The target is cytidine deaminase.

Target sequence: MAQQPRSRALEPEHVQQLLLRSREAKKSAYCPYSRFPVGAALLTGDGRIFSGCNIENACYPLGVCAERTAIQKAISEGYQEFRAIAIASDLEDDFISPCGACRQVMREVSSSGFFLDVN

Starting minibinder sequence: GSGPEPYIFRELESIAQLGNIVAIPVYDDDKYSLMVYKEDPSSPHSHVSRDKAYFIPIDDIEKVEITPDGIIIVISKDEIHSVKISDLDFNR

Structure prediction before any mutation:
């Protein structure tokens, strides 16, 4: 396995796509309870981009944030190496960071070689 | 830029957290930095106030850890950086 630098600079093309795709995904948000649409775009190690939006539910624990939507799509298609995620909202001067649940999911997937053996 | 601008968060497997303090590499406006902020658990969308976050300019971040005693360790390509959480004011 040839080792490339782990902290590779993001290509300008990917930066543009992350910004554009996260904003586009926000338009699809299902957020009748918060009225706070969020979009996310996730860049995989292979250069694929998966996007997602928040999908709320009246039973709050069933809701899925934008970043988890994008991550779950990527994992479902067999991608488990994630380089970057962009998160778009309607905030002017503030921003939305990856939520705690998404941080835990990303941590889990990065150690996936052992996870496949866990019940 | 003008209007809402998404932030790009990178090195996602190297996000570090101790309690409500989160340290995560970010890219914004052609600059790479380590963002350090105090998470508000009551916020439904992980809202971060830009004025209360710290942005420490560090290129080529490879790994970020926070020790149990509150020291943020950042491993970059050629250097190791450390920042004491106690030196940061998240209520300013």
């Amino acid at each position: 396995m040839a080792q490339q630098p782990r902290s590779r600079a993001l290509e300008p093309e990917h930066v543009q796509q992350l910004l554009l795709r996260s904003r586009e995904a926000k338009k699809s948000a299902y957020c009748p309870y918060s009225r706070f649409p969020v979009g996310a775009a996730l860049l995989t190690g292979d250069g694929r981009i998966f996007s997602g939006c928040n999908i709320e539910n009246a039973c709050y624990p069933l809701g899925v944030c934008a970043e988890r939507t994008a991550i779950q799509k990527a994992i479902s298609e067999g991608y488990q190496e994630f380089r970057a995620i962009a998160i778009a909202s309607d905030l002017e001067d503030d921003f939305i960071s990856p939520c705690g649940a998404c941080r835990q999911v990303m941590r889990e997937v990065s150690s996936s070689g052992f996870f496949l053996d866990v019940n | 830029g003008s209007g809402p601008e998404p932030y790009i968060f990178r090195e996602l497997e190297s996000i570090a957290q101790l309690g409500n303090i989160v340290a995560i590499p970010v890219y914004d406006d052609d600059k790479y930095s380590l963002m350090v902020y105090k998470e508000d658990p009551s916020s439904p969308h992980s809202h971060v106030s830009r004025d209360k976050a710290y942005f420490i300019p560090i290129d080529d971040i490879e790994k970020v850890e926070i020790t149990p005693d509150g020291i943020i360790i950042v491993i970059s390509k050629d250097e190791i950086h450390s920042v004491k959480i106690s030196d940061l004011d998240f209520n300013r």

All structures and binding effects described here come from computational predictions of the complex, not from measurements.

## Design 1: I15R+S46N

Binder I15 rests against target R103, while binder S46 forms a backbone hydrogen bond with target S97 and touches C99. The edited design is predicted to bind worse. Both new residues keep these contacts, though R15 may be repelled by the like charge of target R103. The starting design remains the parent, which is replaced only when a design improves on it.

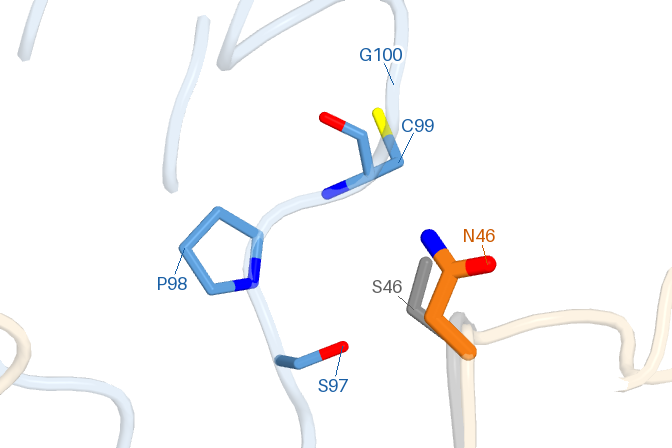
S46N beside target S97 and C99, with the old side chain gray, the new one orange and target residues blue. In every panel, a dashed line is a polar contact in that particular model; the text counts only contacts that most of the models share.

## Design 2: I8V+Y32Q+Y37F

Binder I8 packs against target helix residues V15, L18 and L19, while Y32 and Y37 hydrogen-bond to the target's L10 backbone and S97, respectively. Predicted binding is reduced. The complex cannot be modelled reliably, so the new contacts and the edit responsible are unknown.

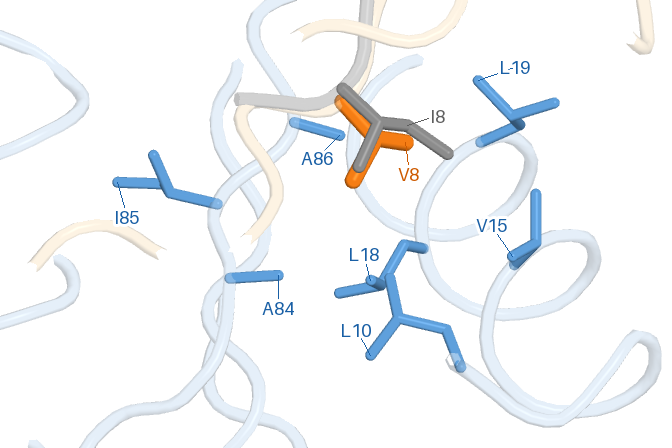
I8V with target V15, L18 and L19.

## Design 3: F9Y

F9, in the binder's first strand, pairs with the backbone of target I85 and contacts I87, F95, S97 and P98. Predicted affinity rises. Y9 keeps all of these but F95 and hydrogen-bonds to the target's I96 backbone, suggesting that its hydroxyl finds a polar partner in a largely nonpolar site. This design becomes the parent.

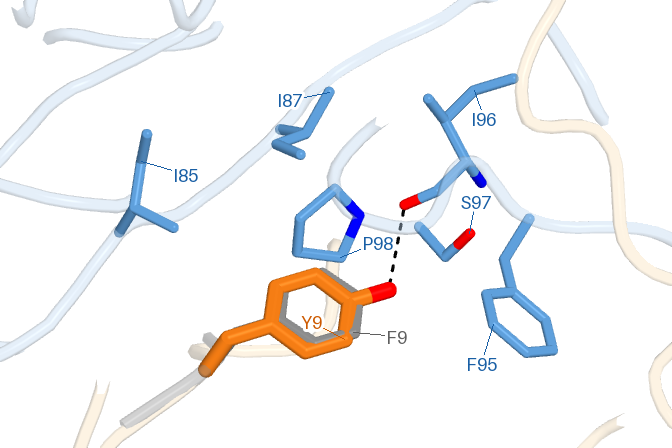
F9Y among target I85, I87, I96 and P98.

## Design 4: P6S

P6, just before the binder's first strand, touches target L19, I87 and A88. The predicted effect is negative. Serine retains only A88, probably because a small polar side chain covers this hydrophobic patch poorly.

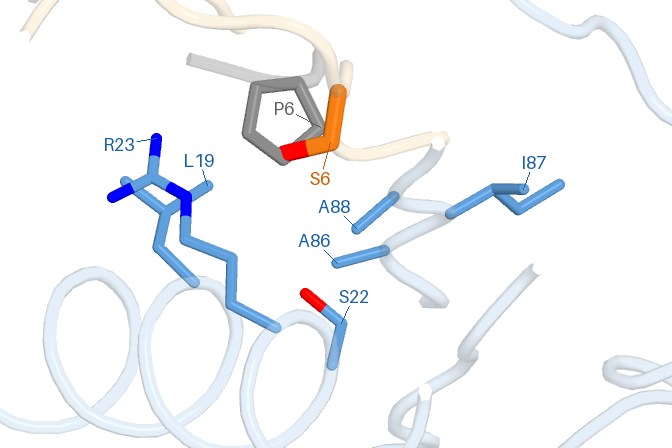
P6S near target L19, I87 and A88.

## Design 5: E11A

Binder loop residue E11 forms a salt bridge with target R8 and a backbone hydrogen bond with R83. The variant is expected to be a weaker binder. A11 loses both and only grazes target M106, suggesting that the acid helps position this loop.

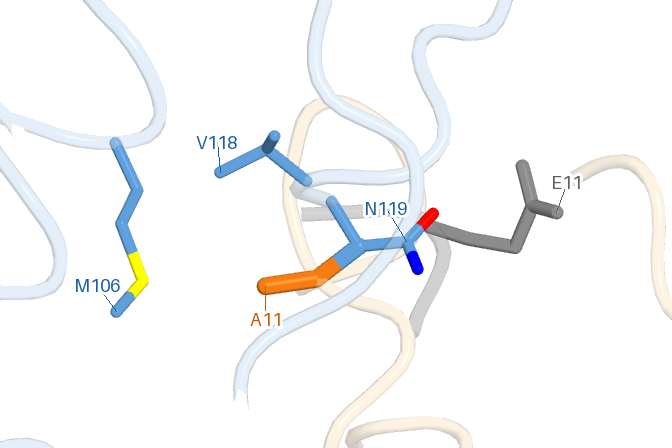
E11A near target M106, with the old binder laid onto the new pose.

## Design 6: R10P+E13K+S49K

In the binder's loops, R10 hydrogen-bonds to the target's R8 backbone and touches L10, E13 meets target S110, and S49 brushes target D94 and F95. Predicted binding is greatly improved. P10 retains L10 and gains a backbone hydrogen bond to target R83, K13 forms a salt bridge with target E81, and K49 lies against D94. A stiffer loop and better charge pairing may both contribute. All three edits pass into the new parent.

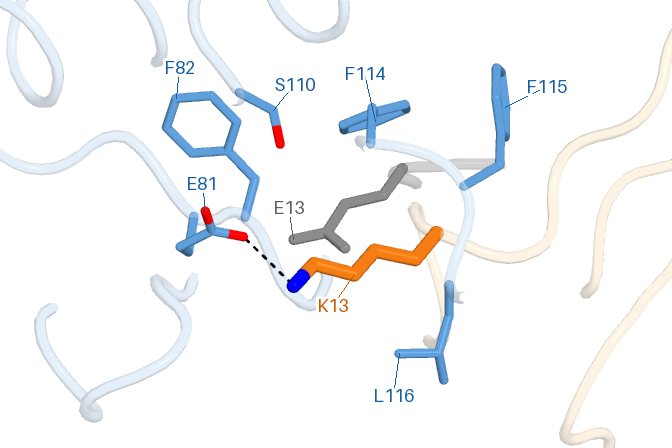
E13K with target E81 and S110.

## Design 7: Y7F+E11G+H45D

Binder Y7 pairs with target I87, touches F95 and hydrogen-bonds to the I96 backbone. Binder E11 bridges to target R8 and R83, and H45 touches target F36. Predicted affinity falls sharply. F7 loses the I96 bond, G11 trades both salt bridges for a backbone bond to R83, and D45 has no stable partner. Any of these losses could matter.

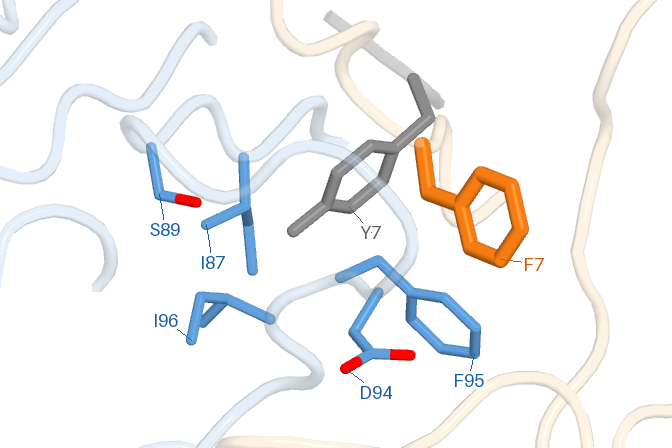
Y7F beside target I87, F95 and I96.

## Design 8: P10A

Binder P10 contacts target L10 and bonds through its backbone to R83. This single edit is predicted to make binding much worse. A10 only skims target R83 and A84, and binder Y7 and Y9 both lose contacts with target I96. The proline ring probably holds the adjoining strand in place.

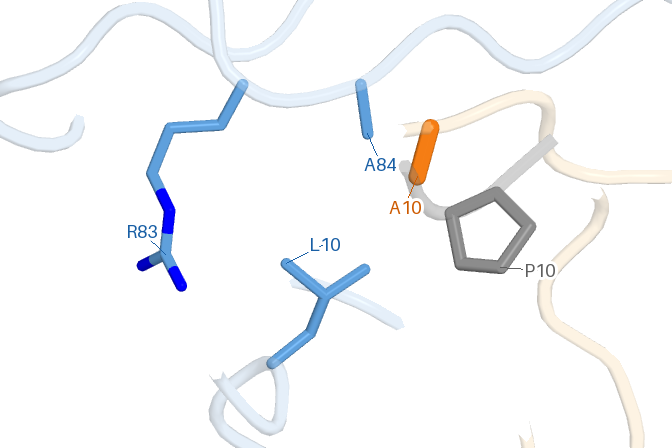
P10A with target L10, R83 and A84.

## Design 9: K13Y+I24M+K49Y

Binder K13 pairs with target E81, I24 touches target P98, and K49 lies against target D94. The predicted effect is strongly negative. Y13 moves to the target's F82 backbone and S110, M24 keeps P98, and Y49 scarcely reaches D94. Removing two positive charges near target acids is a plausible cause.

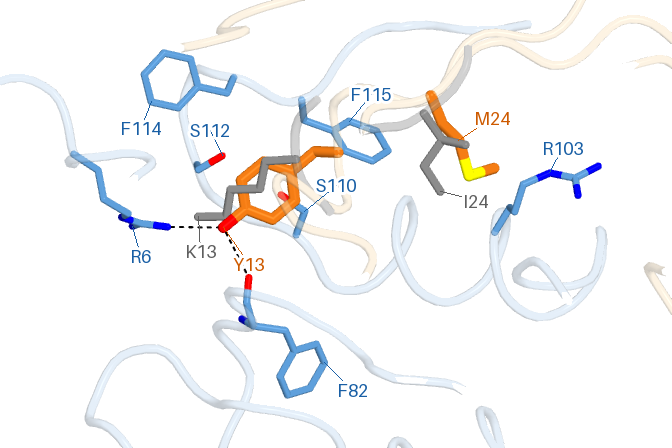
K13Y+I24M with target F82, R103 and S110.

## Design 10: H47F+I61V+E62D

Binder H47 touches target L91 and hydrogen-bonds to D94. Binder E62 contacts target R8, which I61 only brushes. The design is expected to be a much weaker binder. F47 packs against target F36, L91 and I96, V61 changes little, and D62 forms a salt bridge with R8. Losing the polar link to D94 may outweigh these gains.

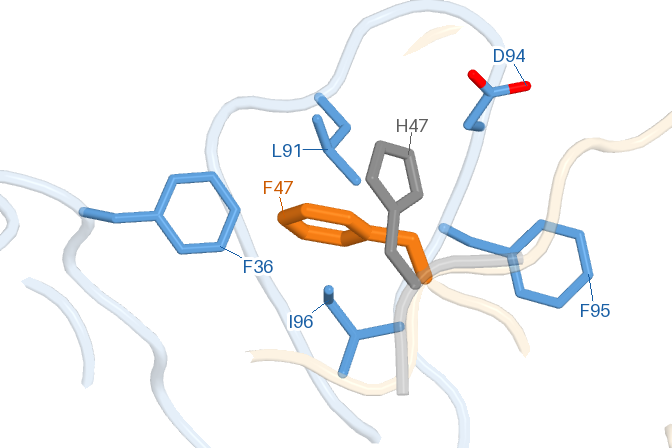
H47F among target F36, L91, D94 and I96.

## Design 11: S46L+R50Y

Binder S46 pairs with the backbone of target S97 and touches C99. In the same loop, R50 hydrogen-bonds to target D93 and D94 and touches F95. Predicted binding is greatly reduced. L46 keeps only C99 and Y50 only F95, suggesting that the new side chains disturb the loop's hydrogen bonding.

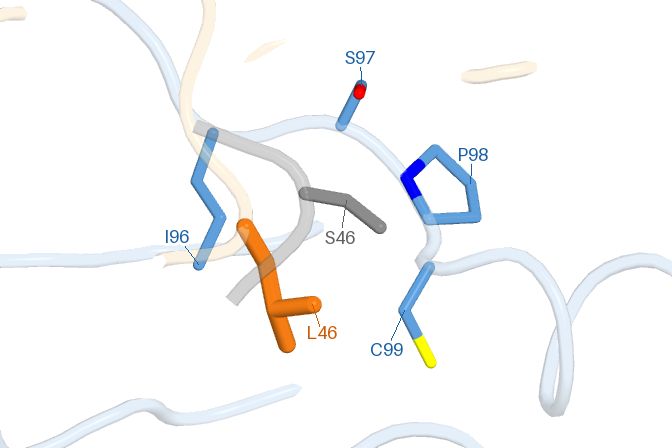
S46L beside target S97 and C99.

## Design 12: M35A

M35, in the binder's fourth strand, rests on target F95. Predicted affinity falls. Alanine still reaches F95 but presumably supports the ring less fully, and binder Y7 and Y9 lose contacts with target I96.

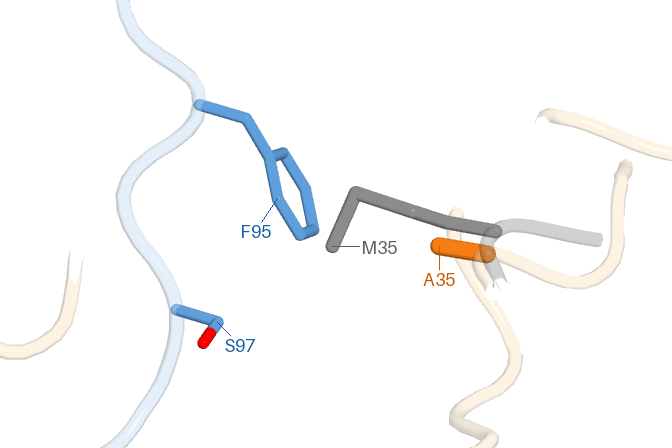
M35A with target F95 and S97.

## Design 13: P6V+Y7P

Binder P6 touches target L19, R23 and A88, while Y7 engages target I87, F95 and I96. Predicted binding is essentially unchanged. V6 adds target A86 and I87, and P7 keeps the I87 backbone pairing and F95 but loses the I96 bond. Either that bond is dispensable or valine's extra packing compensates. Neither edit is kept.

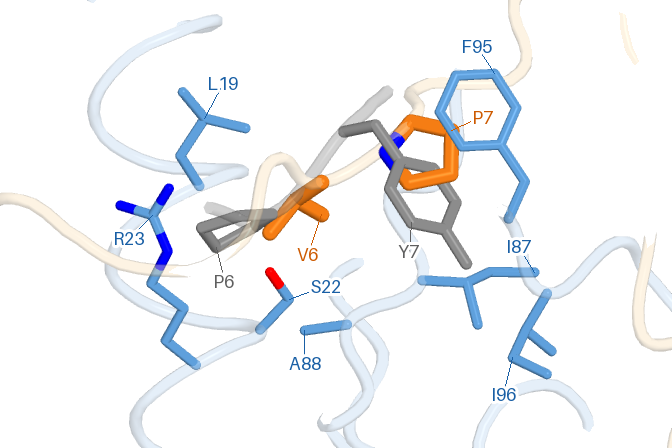
P6V+Y7P with target L19, I87, A88 and F95.

## Design 14: Y9F+P10K

Binder Y9 hydrogen-bonds to the target's I96 backbone, and P10 engages target L10 and R83. The design is predicted to bind far worse. F9 stays in its site without the I96 bond, and K10 bonds only to the target's R8 backbone. Designs 3 and 8 suggest that losing the hydroxyl and the proline both contribute.

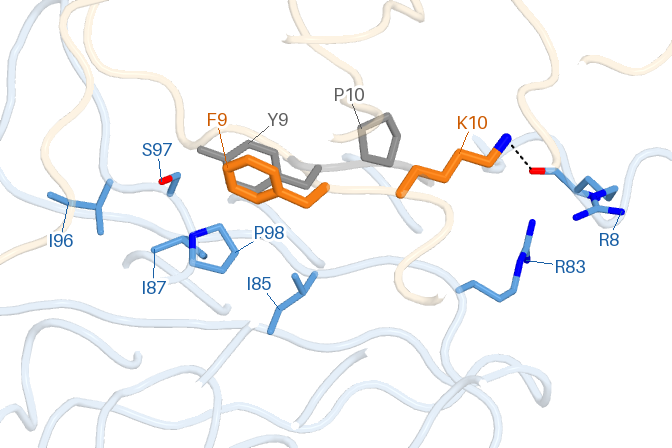
Y9F+P10K with target R8, R83 and I96.

## Design 15: H47R

Binder H47 lies against target L91 and hydrogen-bonds to D94. The predicted effect is about neutral. Arginine keeps both partners and forms a salt bridge with D94, so either kind of polar link appears to serve. The parent retains histidine.

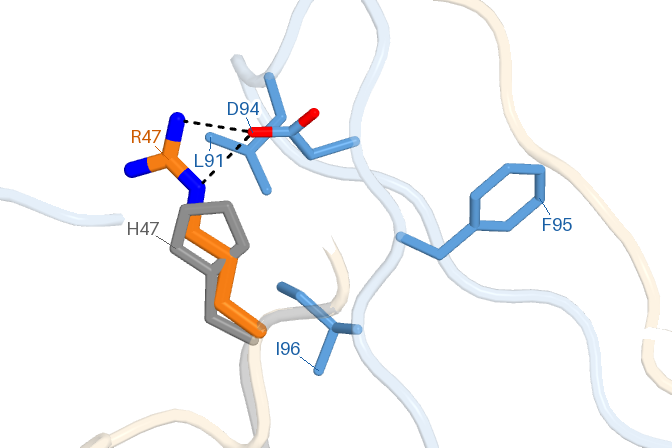
H47R beside target L91 and D94.

## Design 16: G3E+V26I

Binder G3 has no lasting target contact, and V26, in the third strand, touches target F95. Predicted binding is improved. E3 forms a salt bridge with target K26, despite lying near the acidic D90, and I26 stays on F95. The new charge pair, the larger hydrophobic side chain or both may help. This design becomes the parent.

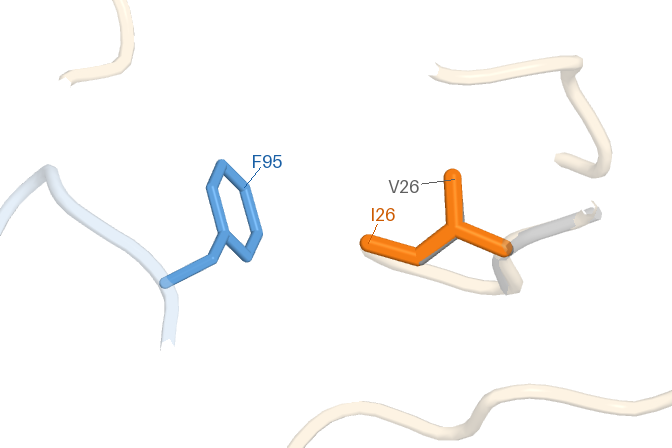
V26I against target F95.

## Design 17: I26V+D28H+R50E

Binder I26, D28 and R50 all touch target F95, and R50 also hydrogen-bonds to target D93 and D94. Predicted affinity falls steeply. V26 and H28 disengage, and E50 keeps only F95. Thinner packing around F95 and an acid placed near two aspartates are likely causes.

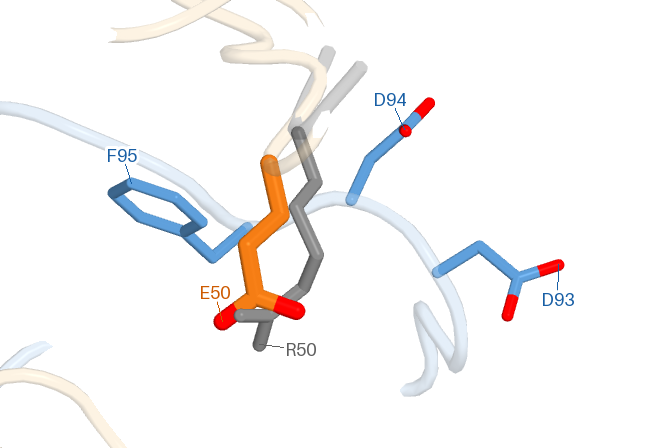
R50E with target D93, D94 and F95.

## Design 18: E5W+Y7V

Binder E5 forms a salt bridge with target R23, and Y7 contacts target I87, F95 and I96. A much weaker binder is expected. W5 lies on target L19 instead, and V7 loses the I96 bond, while binder E3 switches from target K26 to R23. Since design 13 tolerates losing Y7, the disturbed charge pairs may matter more, though neither edit is tested alone.

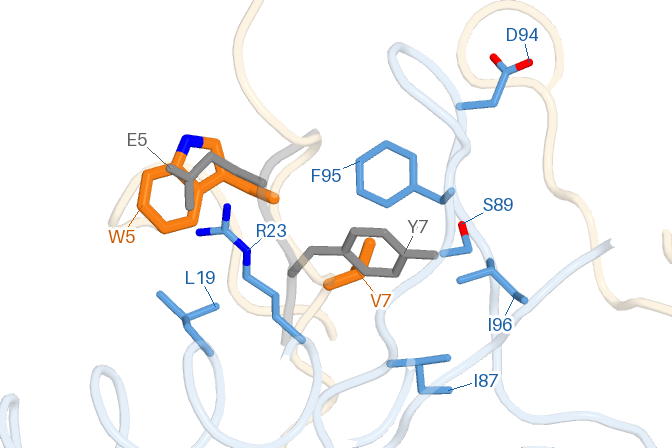
E5W+Y7V with target L19, R23, I87 and F95.

## Design 19: L12M+K13F+F55V

Binder L12 pairs with the backbone of target R83 and nestles among F82, A84, I85 and M106. Binder K13 now touches target F114, and F55 touches target F95. Predicted binding is much reduced. M12 reaches target L42 and I71 but loses the R83 pairing, F13 lies on target F82, M106, V109 and S110, and V55 keeps F95. The added hydrophobic contacts may come at the cost of displacing the loop.

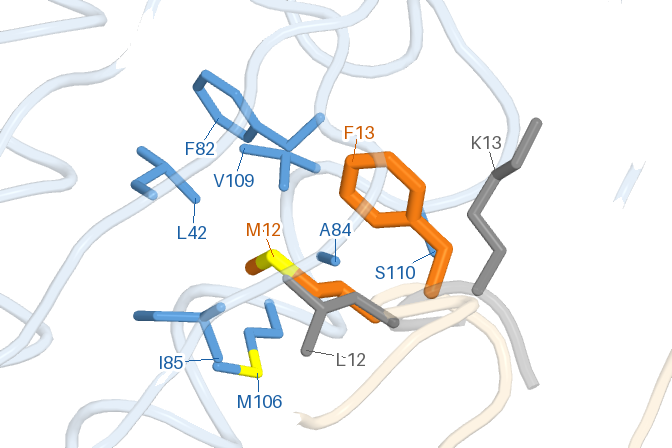
L12M+K13F with target L42, F82, M106 and V109.

## What the predictions favor

The best design overall is design 16, which carries G3E+F9Y+R10P+E13K+V26I+S49K. Its interface is modelled with confidence, and it is predicted to bind far better than the start.

Final sequence: GSEPEPYIYPELKSIAQLGNIVAIPIYDDDKYSLMVYKEDPSSPHSHVKRDKAYFIPIDDIEKVEITPDGIIIVISKDEIHSVKISDLDFNR

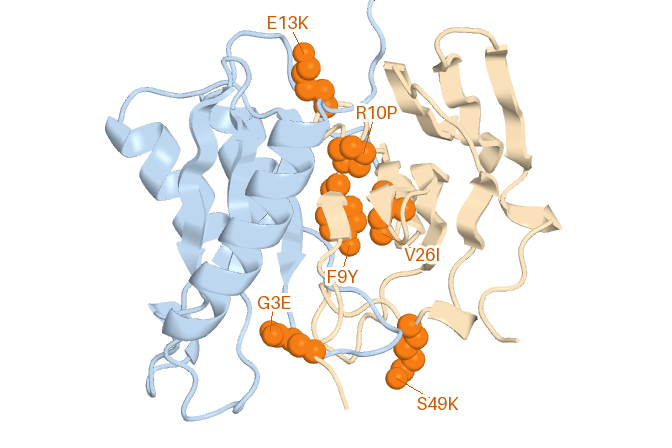
The final complex, with the target pale blue, the binder pale orange and side chains that differ from the start as orange spheres.

The predictions favor a binder whose residues 7 to 12 pair with the target backbone at I87, I85 and R83. Single edits support tyrosine at 9 to reach the target's I96 backbone, proline at 10, and glutamate at 11 near target R8. Nonpolar side chains at binder 6, 8 and 12 cover the flanking hydrophobic surfaces.

Target F95 is best surrounded by sizeable hydrophobic residues, such as binder I26, M35 and F55, and target D94 accepts histidine or arginine at binder 47. Combined edits suggest, less certainly, acids at binder 3 and 5 facing target K26 and R23, lysine at 13, and basic residues at 49 and 50 beside target D93 and D94.

The predictions disfavor serine at binder 6, alanine at 10, 11 or 35, and combinations that strip hydrogen bonds from the binder's 46–50 loop or exchange its charged contact residues for aromatic ones.